# Side-chain replacements in a minibinder against Chryseobacterium immunity protein 51

The site on immunity protein 51, from a polymorphic toxin system of Chryseobacterium, posed a mixed chemical problem. Acidic side chains lay beside exposed tyrosine, phenylalanine and tryptophan rings and a patch of isoleucines, so a binder had to accommodate charge and cover nonpolar surface within one small area. All structures and outcomes here were computed, and none was confirmed by experiment.

Target sequence: MGIILNNNVVWGPKKAISEAFFEDISYIIKDKKDYDILQLEIDKSIFYYTWTLDYRNKSLSDLLLFSSLVDMLIEKFDEIYEDRLNENIIQVYKSSISDLRNILIKSIENY

Starting binder, 92 residues: HMSFFEQRRIQRMLRVLREALQAYKNGDKEEMAQAAGNMLNADDEDDDDEEENKRKPGESPEQFITRLFKKKLRKKPEIYQQMYNEFLAVVQ

The predicted pose of the binder on its target:
């Protein structure tokens, strides 16, 4: 479970973090028309309990759209978790999202 | 008693179950079995036999999910009893 990128680069954090991530990005893009197709993919993954997005056969524009979503989560993270930021699991989650962003930047650069 | 992420996980399992049960009510029994089965099997960290978790030949959607729930109830009744009760209310 996690995010699969080109050259089989995988972001696969612990189950609890993957599940939180998919729920958080699903919420962030609610009612954002540019994300309608991605919204369906995320929600289908939640419903069928697969918790995976596979970018190996997707376009650069699909990858850029997902990267913009990850940037939005990073920007909103402290607001979402305001009263829990001192909890260890929340800091691990925040660090895991930073790792994903770094992997995405490299994937986009190497497209 | 439960951590934030653990409470969130239980709430999410309930949401997936309720959506699967709505699919069942709409006539999509196989969709219910796929979604609920995946949800129940994802929480089996100490599974002795992965083959036992698979759907058996001739097993109905309802029989399959009932069998998985009964396995979970033996180990963690406090988590799964409400979910099982909601399932039974729909499929009986």
């Amino acid at each position: 479970m996690g995010i699969i990128l080109n050259n089989n680069v995988v972001w696969g954090p612990k189950k609890a973090i993957s599940e939180a991530f998919f729920e958080d990005i699903s919420y962030i893009i609610k009612d954002k028309k540019d994300y309608d197709i991605l919204q369906l993919e995320i929600d289908k993954s939640i419903f069928y309990y697969t918790w995976t997005l596979d970018y190996r056969n997707k376009s650069l524009s699909d990858l850029l759209l997902f990267s913009s979503l990850v940037d939005m989560l990073i920007e909103k993270f402290d607001e979402i978790y305001e009263d829990r930021l001192n909890e260890n699991i929340i800091q691990v989650y925040k660090s895991s999202i930073s790792d994903l962003r770094n992997i995405l930047i490299k994937s986009i650069e190497n497209y | 008693h439960m951590s934030f992420f653990e409470q969130r996980r239980i709430q999410r399992m309930l949401r997936v179950l309720r959506e699967a049960l709505q699919a069942y009510k709409n006539g999509d029994k196989e969709e219910m079995a796929q979604a609920a089965g995946n949800m129940l099997n994802a929480d089996d960290e100490d599974d002795d036999d992965e083959e036992e978790n698979k759907r058996k030949p001739g097993e109905s959607p309802e029989q399959f999910i009932t069998r998985l729930f009964k396995k979970k109830l033996r180990k963690k009744p406090e988590i799964y009893q409400q979910m099982y009760n909601e399932f039974l209310a729909v499929v009986q």

The binder initially met the target mainly through its first two helices. Each step applied one or more replacements to the parent, meaning the best design up to that point, and was compared with it.

## Step 1: M83L

M83L gave a binder whose predicted affinity was on par with the parent's. The position lay in the binder's fourth helix, where neither methionine nor leucine made lasting contact with the target. Elsewhere, binder R8 gained a hydrogen bond to the backbone of target A20, and binder F5 lost touch with target Y93. The starting design remained the parent.

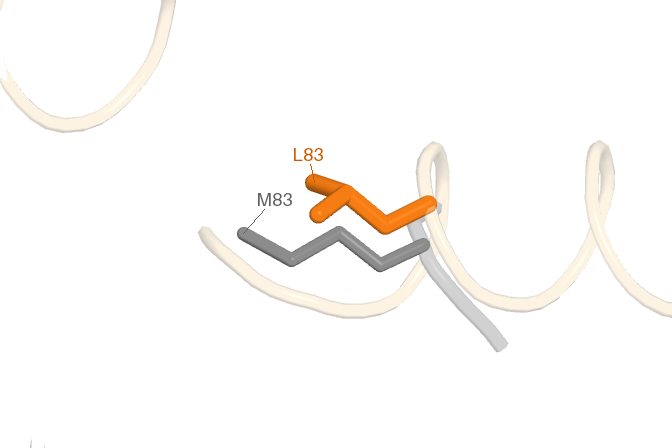
M83L, with no target residue near enough to draw; close-ups show the old side chain in gray, the new one in orange and target residues in blue. The close-ups each come from a single predicted structure, whose polar contacts are dashed; the discussion ignores those that don't recur across predictions.

## Step 2: E45D

Predicted binding after E45D remained comparable, and the replacement was not kept. Binder E45, in a loop, had formed a salt bridge with target K15. Aspartate carried the same charge on a shorter arm and made no consistent contact, which suggested that this salt bridge contributed little.

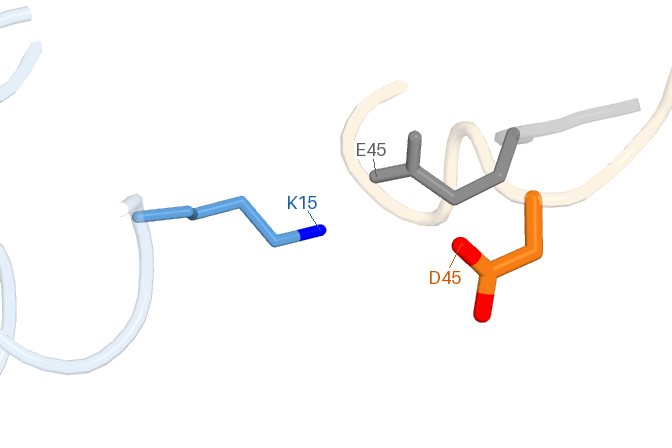
E45D, shown with target K15.

## Step 3: F5Y+E19Q+Q34F

The sequence containing F5Y+E19Q+Q34F was predicted to bind about as tightly as the parent, which stayed in place. In the first helix, binder F5 had nestled among target A16, I17, A20, I89, I90 and Y93, whereas tyrosine touched only I89. Binder Q19 and F34 kept their predecessors' contacts with target F47 and Y48, respectively, and binder V16 newly reached F47. The even result may have concealed offsetting effects.

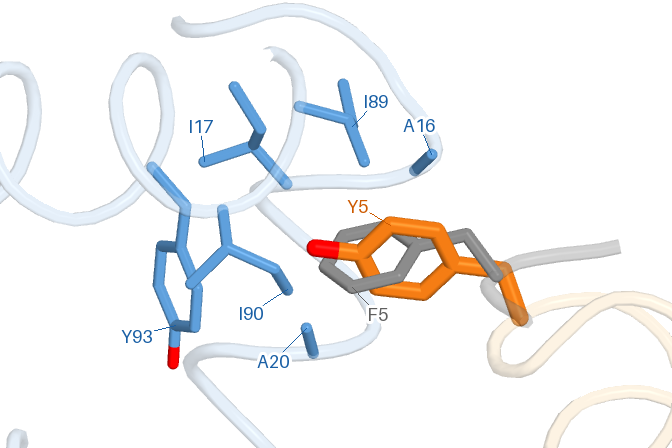
F5Y, shown with target A16, I17, A20, I89, I90 and Y93.

## Step 4: E19W+E31F+A35F

E19W+E31F+A35F strongly disfavored complex formation in the prediction and was dropped. Binder W19 in the first helix and F35 in the second still touched target F47. F31, however, lost the glutamate's packing against target F47 and Y48, and binder Q34 also left Y48. New contacts near the binder's N-terminus, with target A16, Y81 and I89, did not make up for this. Three added aromatic side chains may have crowded the target's own rings, though no single replacement could be blamed.

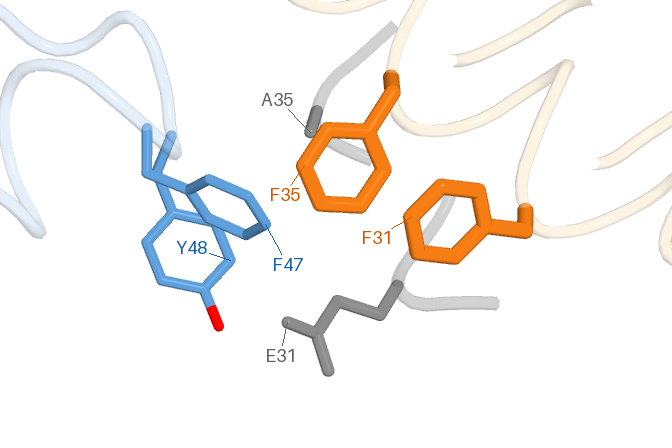
A35F and E31F, shown with target F47 and Y48.

## Step 5: F5Y

The variant with F5Y alone was predicted to bind much worse, and it was discarded. No reliable arrangement of the complex emerged, so the new contacts could not be read. The added hydroxyl plausibly suited the largely nonpolar pocket around target I89 and I90 poorly, in keeping with the reduced packing of Y5 in step 3. The accompanying replacements may have compensated there, but the contacts did not establish how.

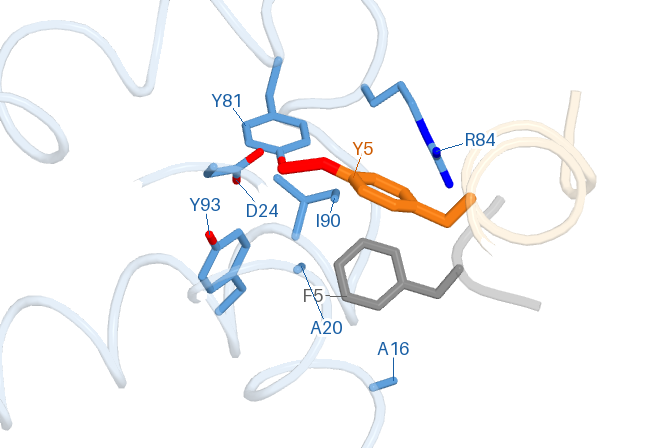
F5Y, shown with target A16, A20, D24, Y81, R84, I90 and Y93.

## Step 6: F4W+F5I+E19M

Set against the parent, F4W+F5I+E19M was a far weaker predicted binder and was not retained. Binder W4 kept the phenylalanine's contacts with target Y81 and R84 and added I90, while M19 stayed on target F47. The smaller, branched I5 reached only target A16 and I89, and binder E31 came away from target F47 and Y48. An underfilled pocket at position 5 was a reasonable explanation, although that replacement was not tested alone.

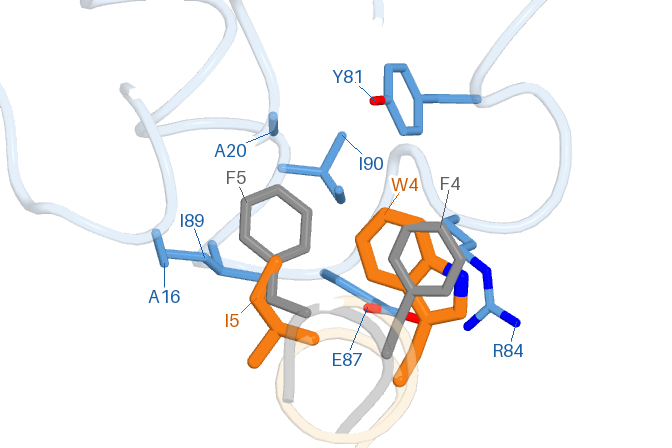
F5I and F4W, shown with target A16, A20, Y81, R84, E87, I89 and I90.

## Step 7: R8Y

R8Y produced a binder expected to be far looser than the parent, and arginine was kept. From the first helix, binder R8 had formed salt bridges with target E23 and D24, hydrogen-bonded to Y81 and rested against A20. Tyrosine held none of these contacts, and binder E31 also slipped off target F47. The paired carboxylates apparently needed a positive partner with several hydrogen-bond donors, which a neutral phenol could not supply.

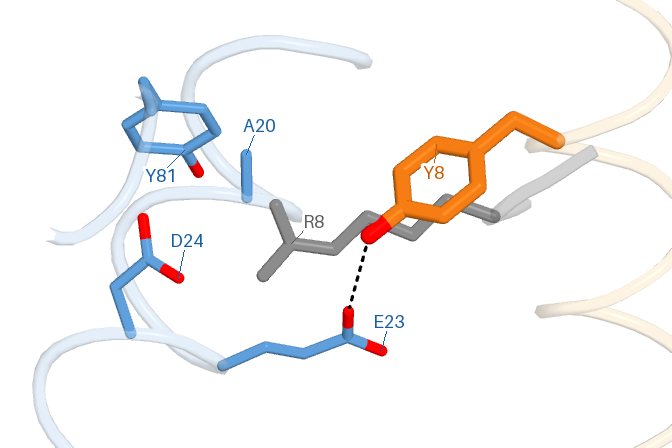
R8Y, shown with target A20, E23, D24 and Y81.

## Step 8: Q34H

Computed binding after Q34H was essentially unchanged, so the parent stood. Histidine lay against target Y48 from the second helix, as glutamine had, while binder F5 lost contact with target I17 and Y93. Position 34 seemed to accept either an amide or a small ring beside the tyrosine.

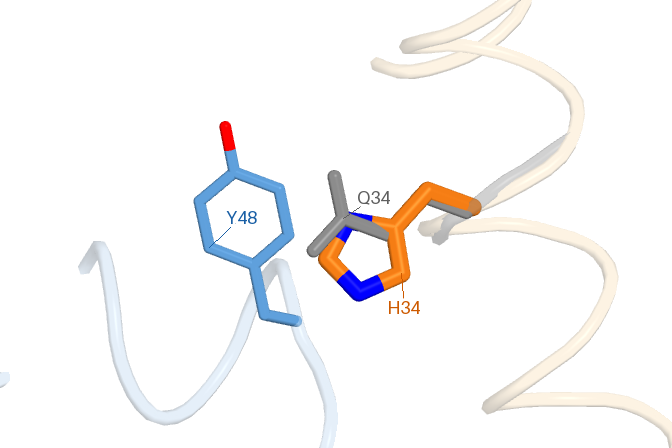
Q34H, shown with target Y48.

## Step 9: F4Y+Q11A+N26Q

The sequence containing F4Y+Q11A+N26Q was predicted to bind more tightly and became the parent. All three positions lay in the first helix. Binder Y4 packed against target Y81 and R84, just as phenylalanine had, and positions 11 and 26 made no stable target contact before or after. The only other change was that binder F5 lost target I17, so the contacts did not explain the gain. A hydroxyl might suit the polar surroundings of R84, and alanine generally favors helices, but neither effect was isolated.

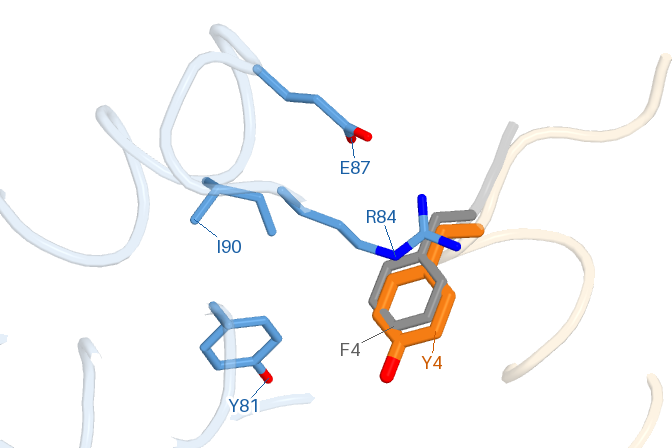
F4Y, shown with target Y81, R84, E87 and I90.

## Step 10: V16M+E31M+D43W

V16M+E31M+D43W was computed to work strongly against complex formation and was set aside. Binder V16 had touched both target F47 and Y49, but methionine kept only Y49. Binder M31 lost target F47 and Y48, and binder E19 also left F47. In the loop, binder D43 had only grazed target K15, whereas tryptophan packed against target E19 and Y49. The first helix gained contacts too, including a salt bridge from binder R9 to target E19. Uncovering F47 probably outweighed these additions.

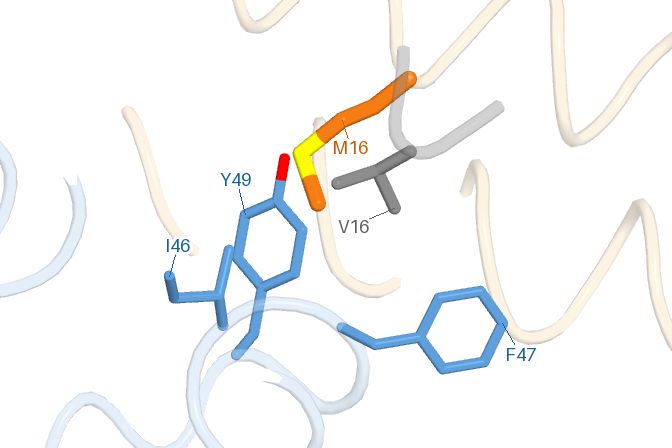
V16M, shown with target I46, F47 and Y49.

## Step 11: Y4F+E19K+A20G

The Y4F+E19K+A20G variant bound far worse in the prediction and was not carried forward. Its contacts gave no explanation: binder F4 still met target Y81 and R84, K19 still lay on target F47, and G20 brushed F47 as lightly as alanine had. Glycine may have destabilized the first helix, or the charge reversal or lost hydroxyl may have mattered.

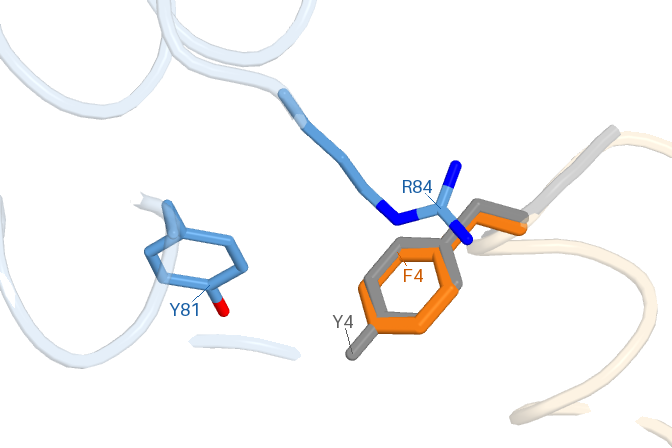
Y4F, shown with target Y81 and R84.

## Step 12: F64Y

Compared with the parent, F64Y was an equivalent predicted binder and was not adopted. Neither ring made sustained contact with the target from this position in the third helix, so the extra hydroxyl presumably had little bearing on the interface.

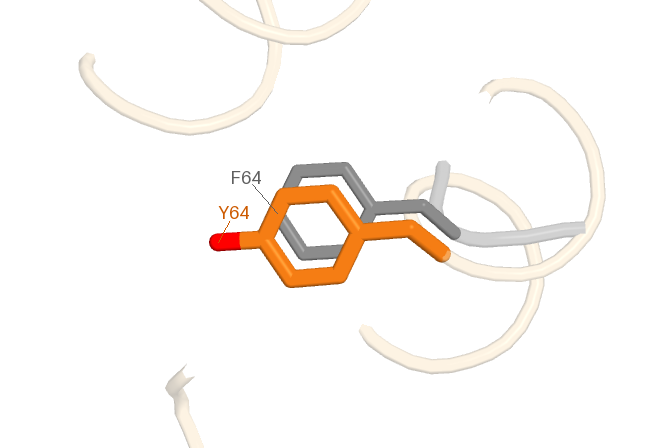
F64Y, with no target residue close enough to be drawn.

## Step 13: R12W

R12W gave a binder with far lower predicted affinity, and the parent was retained. Binder R12, in the first helix, had formed salt bridges with target E19 and E23 while packing against them and W51. With tryptophan, the complex could not be placed with confidence. A rigid, neutral indole presumably could not replace arginine's combination of flexible reach and positive charge.

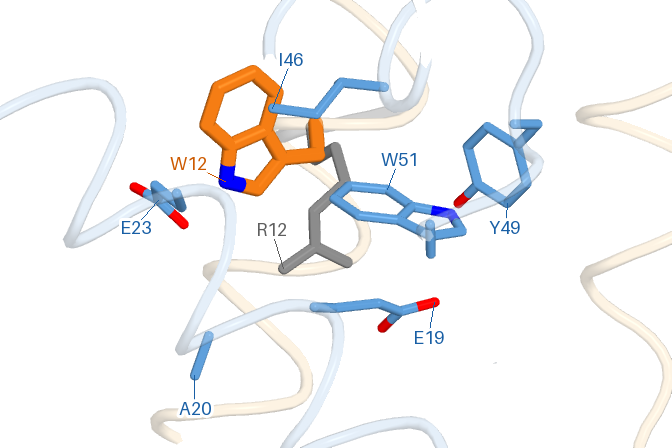
R12W, shown with target E19, A20, E23, I46, Y49 and W51.

## Step 14: E19D+Q34W+A35R

Modelled binding after E19D+Q34W+A35R deteriorated sharply, and the set was dropped. The shorter binder D19 no longer reached target F47, and R35 only skimmed the ring that alanine had packed against. Binder W34 covered both F47 and Y48. Elsewhere, binder R15 lost its salt bridge with target E23, V16 left target Y49 and E31 left target F47, while new contacts appeared near the N-terminus. This pattern suggested that the binder had shifted, perhaps to accommodate the bulkier second helix.

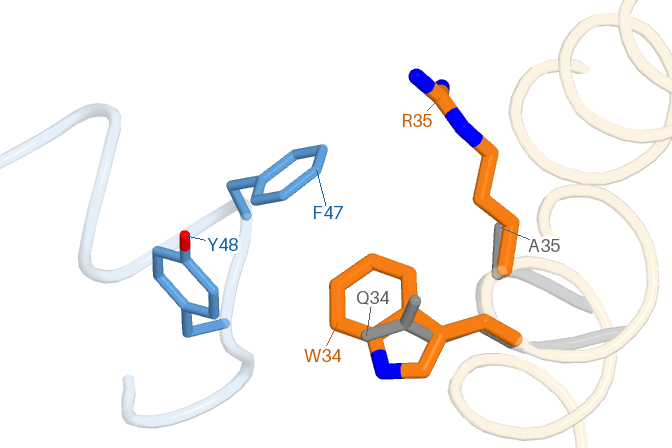
Q34W and A35R, shown with target F47 and Y48, with the old binder laid onto the new pose.

## Step 15: R15K+V16R+A20F

The sequence containing R15K+V16R+A20F was predicted to bind far more loosely and was discarded. In the parent's first helix, R15 had paired with target E23, V16 had sat against target F47 and Y49, and A20 had lain at the edge of F47. The variant yielded no trustworthy binding geometry. Lysine preserved the charge at position 15, so the large side chains at 16 and 20 were the likelier cause, though this was not isolated.

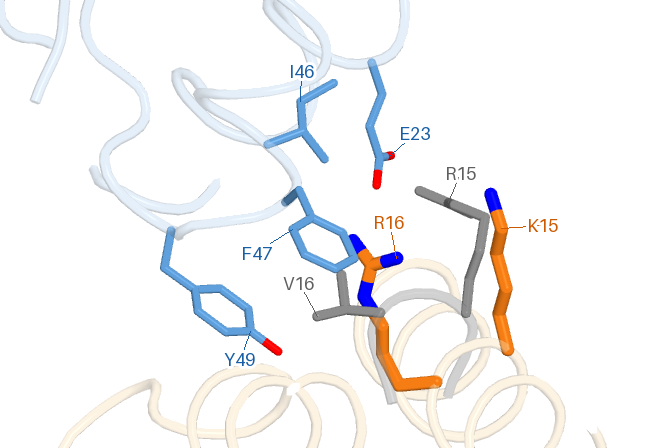
V16R and R15K, shown with target E23, I46, F47 and Y49.

## Step 16: E31V

E31V favored complex formation in the prediction and became the parent. Valine kept the glutamate's packing against target F47 and Y48. New contacts formed from binder A20 to target F47, A35 to Y48, and R12 to Y49. Removing a carboxylate from beside the rings and shortening the side chain may have let the helices settle closer. Nonpolar character alone seemed insufficient, since the larger phenylalanine and methionine had lost contact here, albeit alongside other replacements.

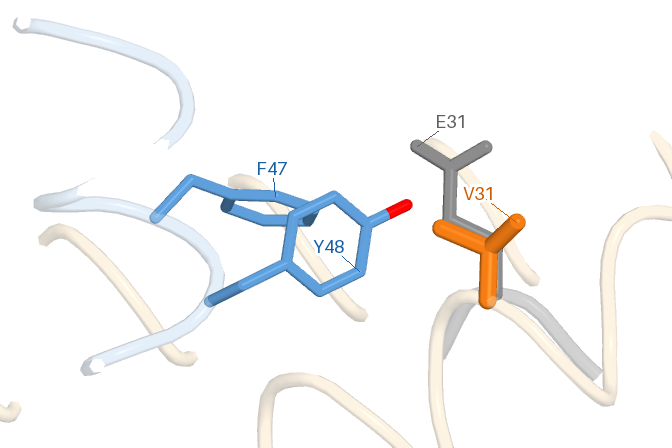
E31V, shown with target F47 and Y48.

## The resulting design

The best design carried F4Y+Q11A+N26Q+E31V. Its predicted binding was far better than that of the starting design, and its interface was modelled with confidence.

Final sequence: HMSYFEQRRIARMLRVLREALQAYKQGDKEVMAQAAGNMLNADDEDDDDEEENKRKPGESPEQFITRLFKKKLRKKPEIYQQMYNEFLAVVQ

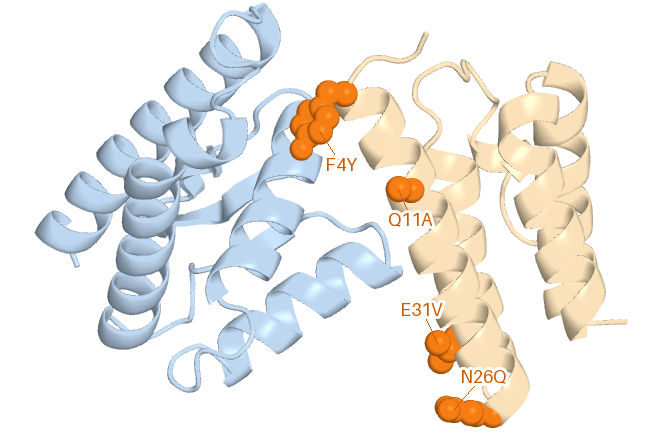
The whole final complex, with the target in pale blue, the binder in pale orange and side chains that differ from the start as orange spheres.

## What the predictions favored at this site

The predictions favored arginines along the binder's first helix, facing the target's acidic patch: R8 for E23 and D24, R12 for E19 and E23, and R15 for E23. Aromatic replacements at 8 and 12 were each very costly. Position 5 was best served by phenylalanine against target A20, I89 and I90, while position 4 carried an aromatic ring against target Y81 and R84, tyrosine in the best design.

Around target F47, Y48 and Y49, the preference was for compact nonpolar side chains, namely binder V16, A20, V31 and A35. Binder E19, Q34 and M39 added packing, and N38 hydrogen-bonded to the backbone of target Y48. Position 34 tolerated some variety, and the replacements at 45, 64 and 83 made little difference.

The changes to avoid were loss of the arginines at 8 and 12, tyrosine on its own at 5, and combinations that put large side chains at 16, 20, 31 or 35. Close fit against the target's rings appeared to matter more than added hydrophobic bulk.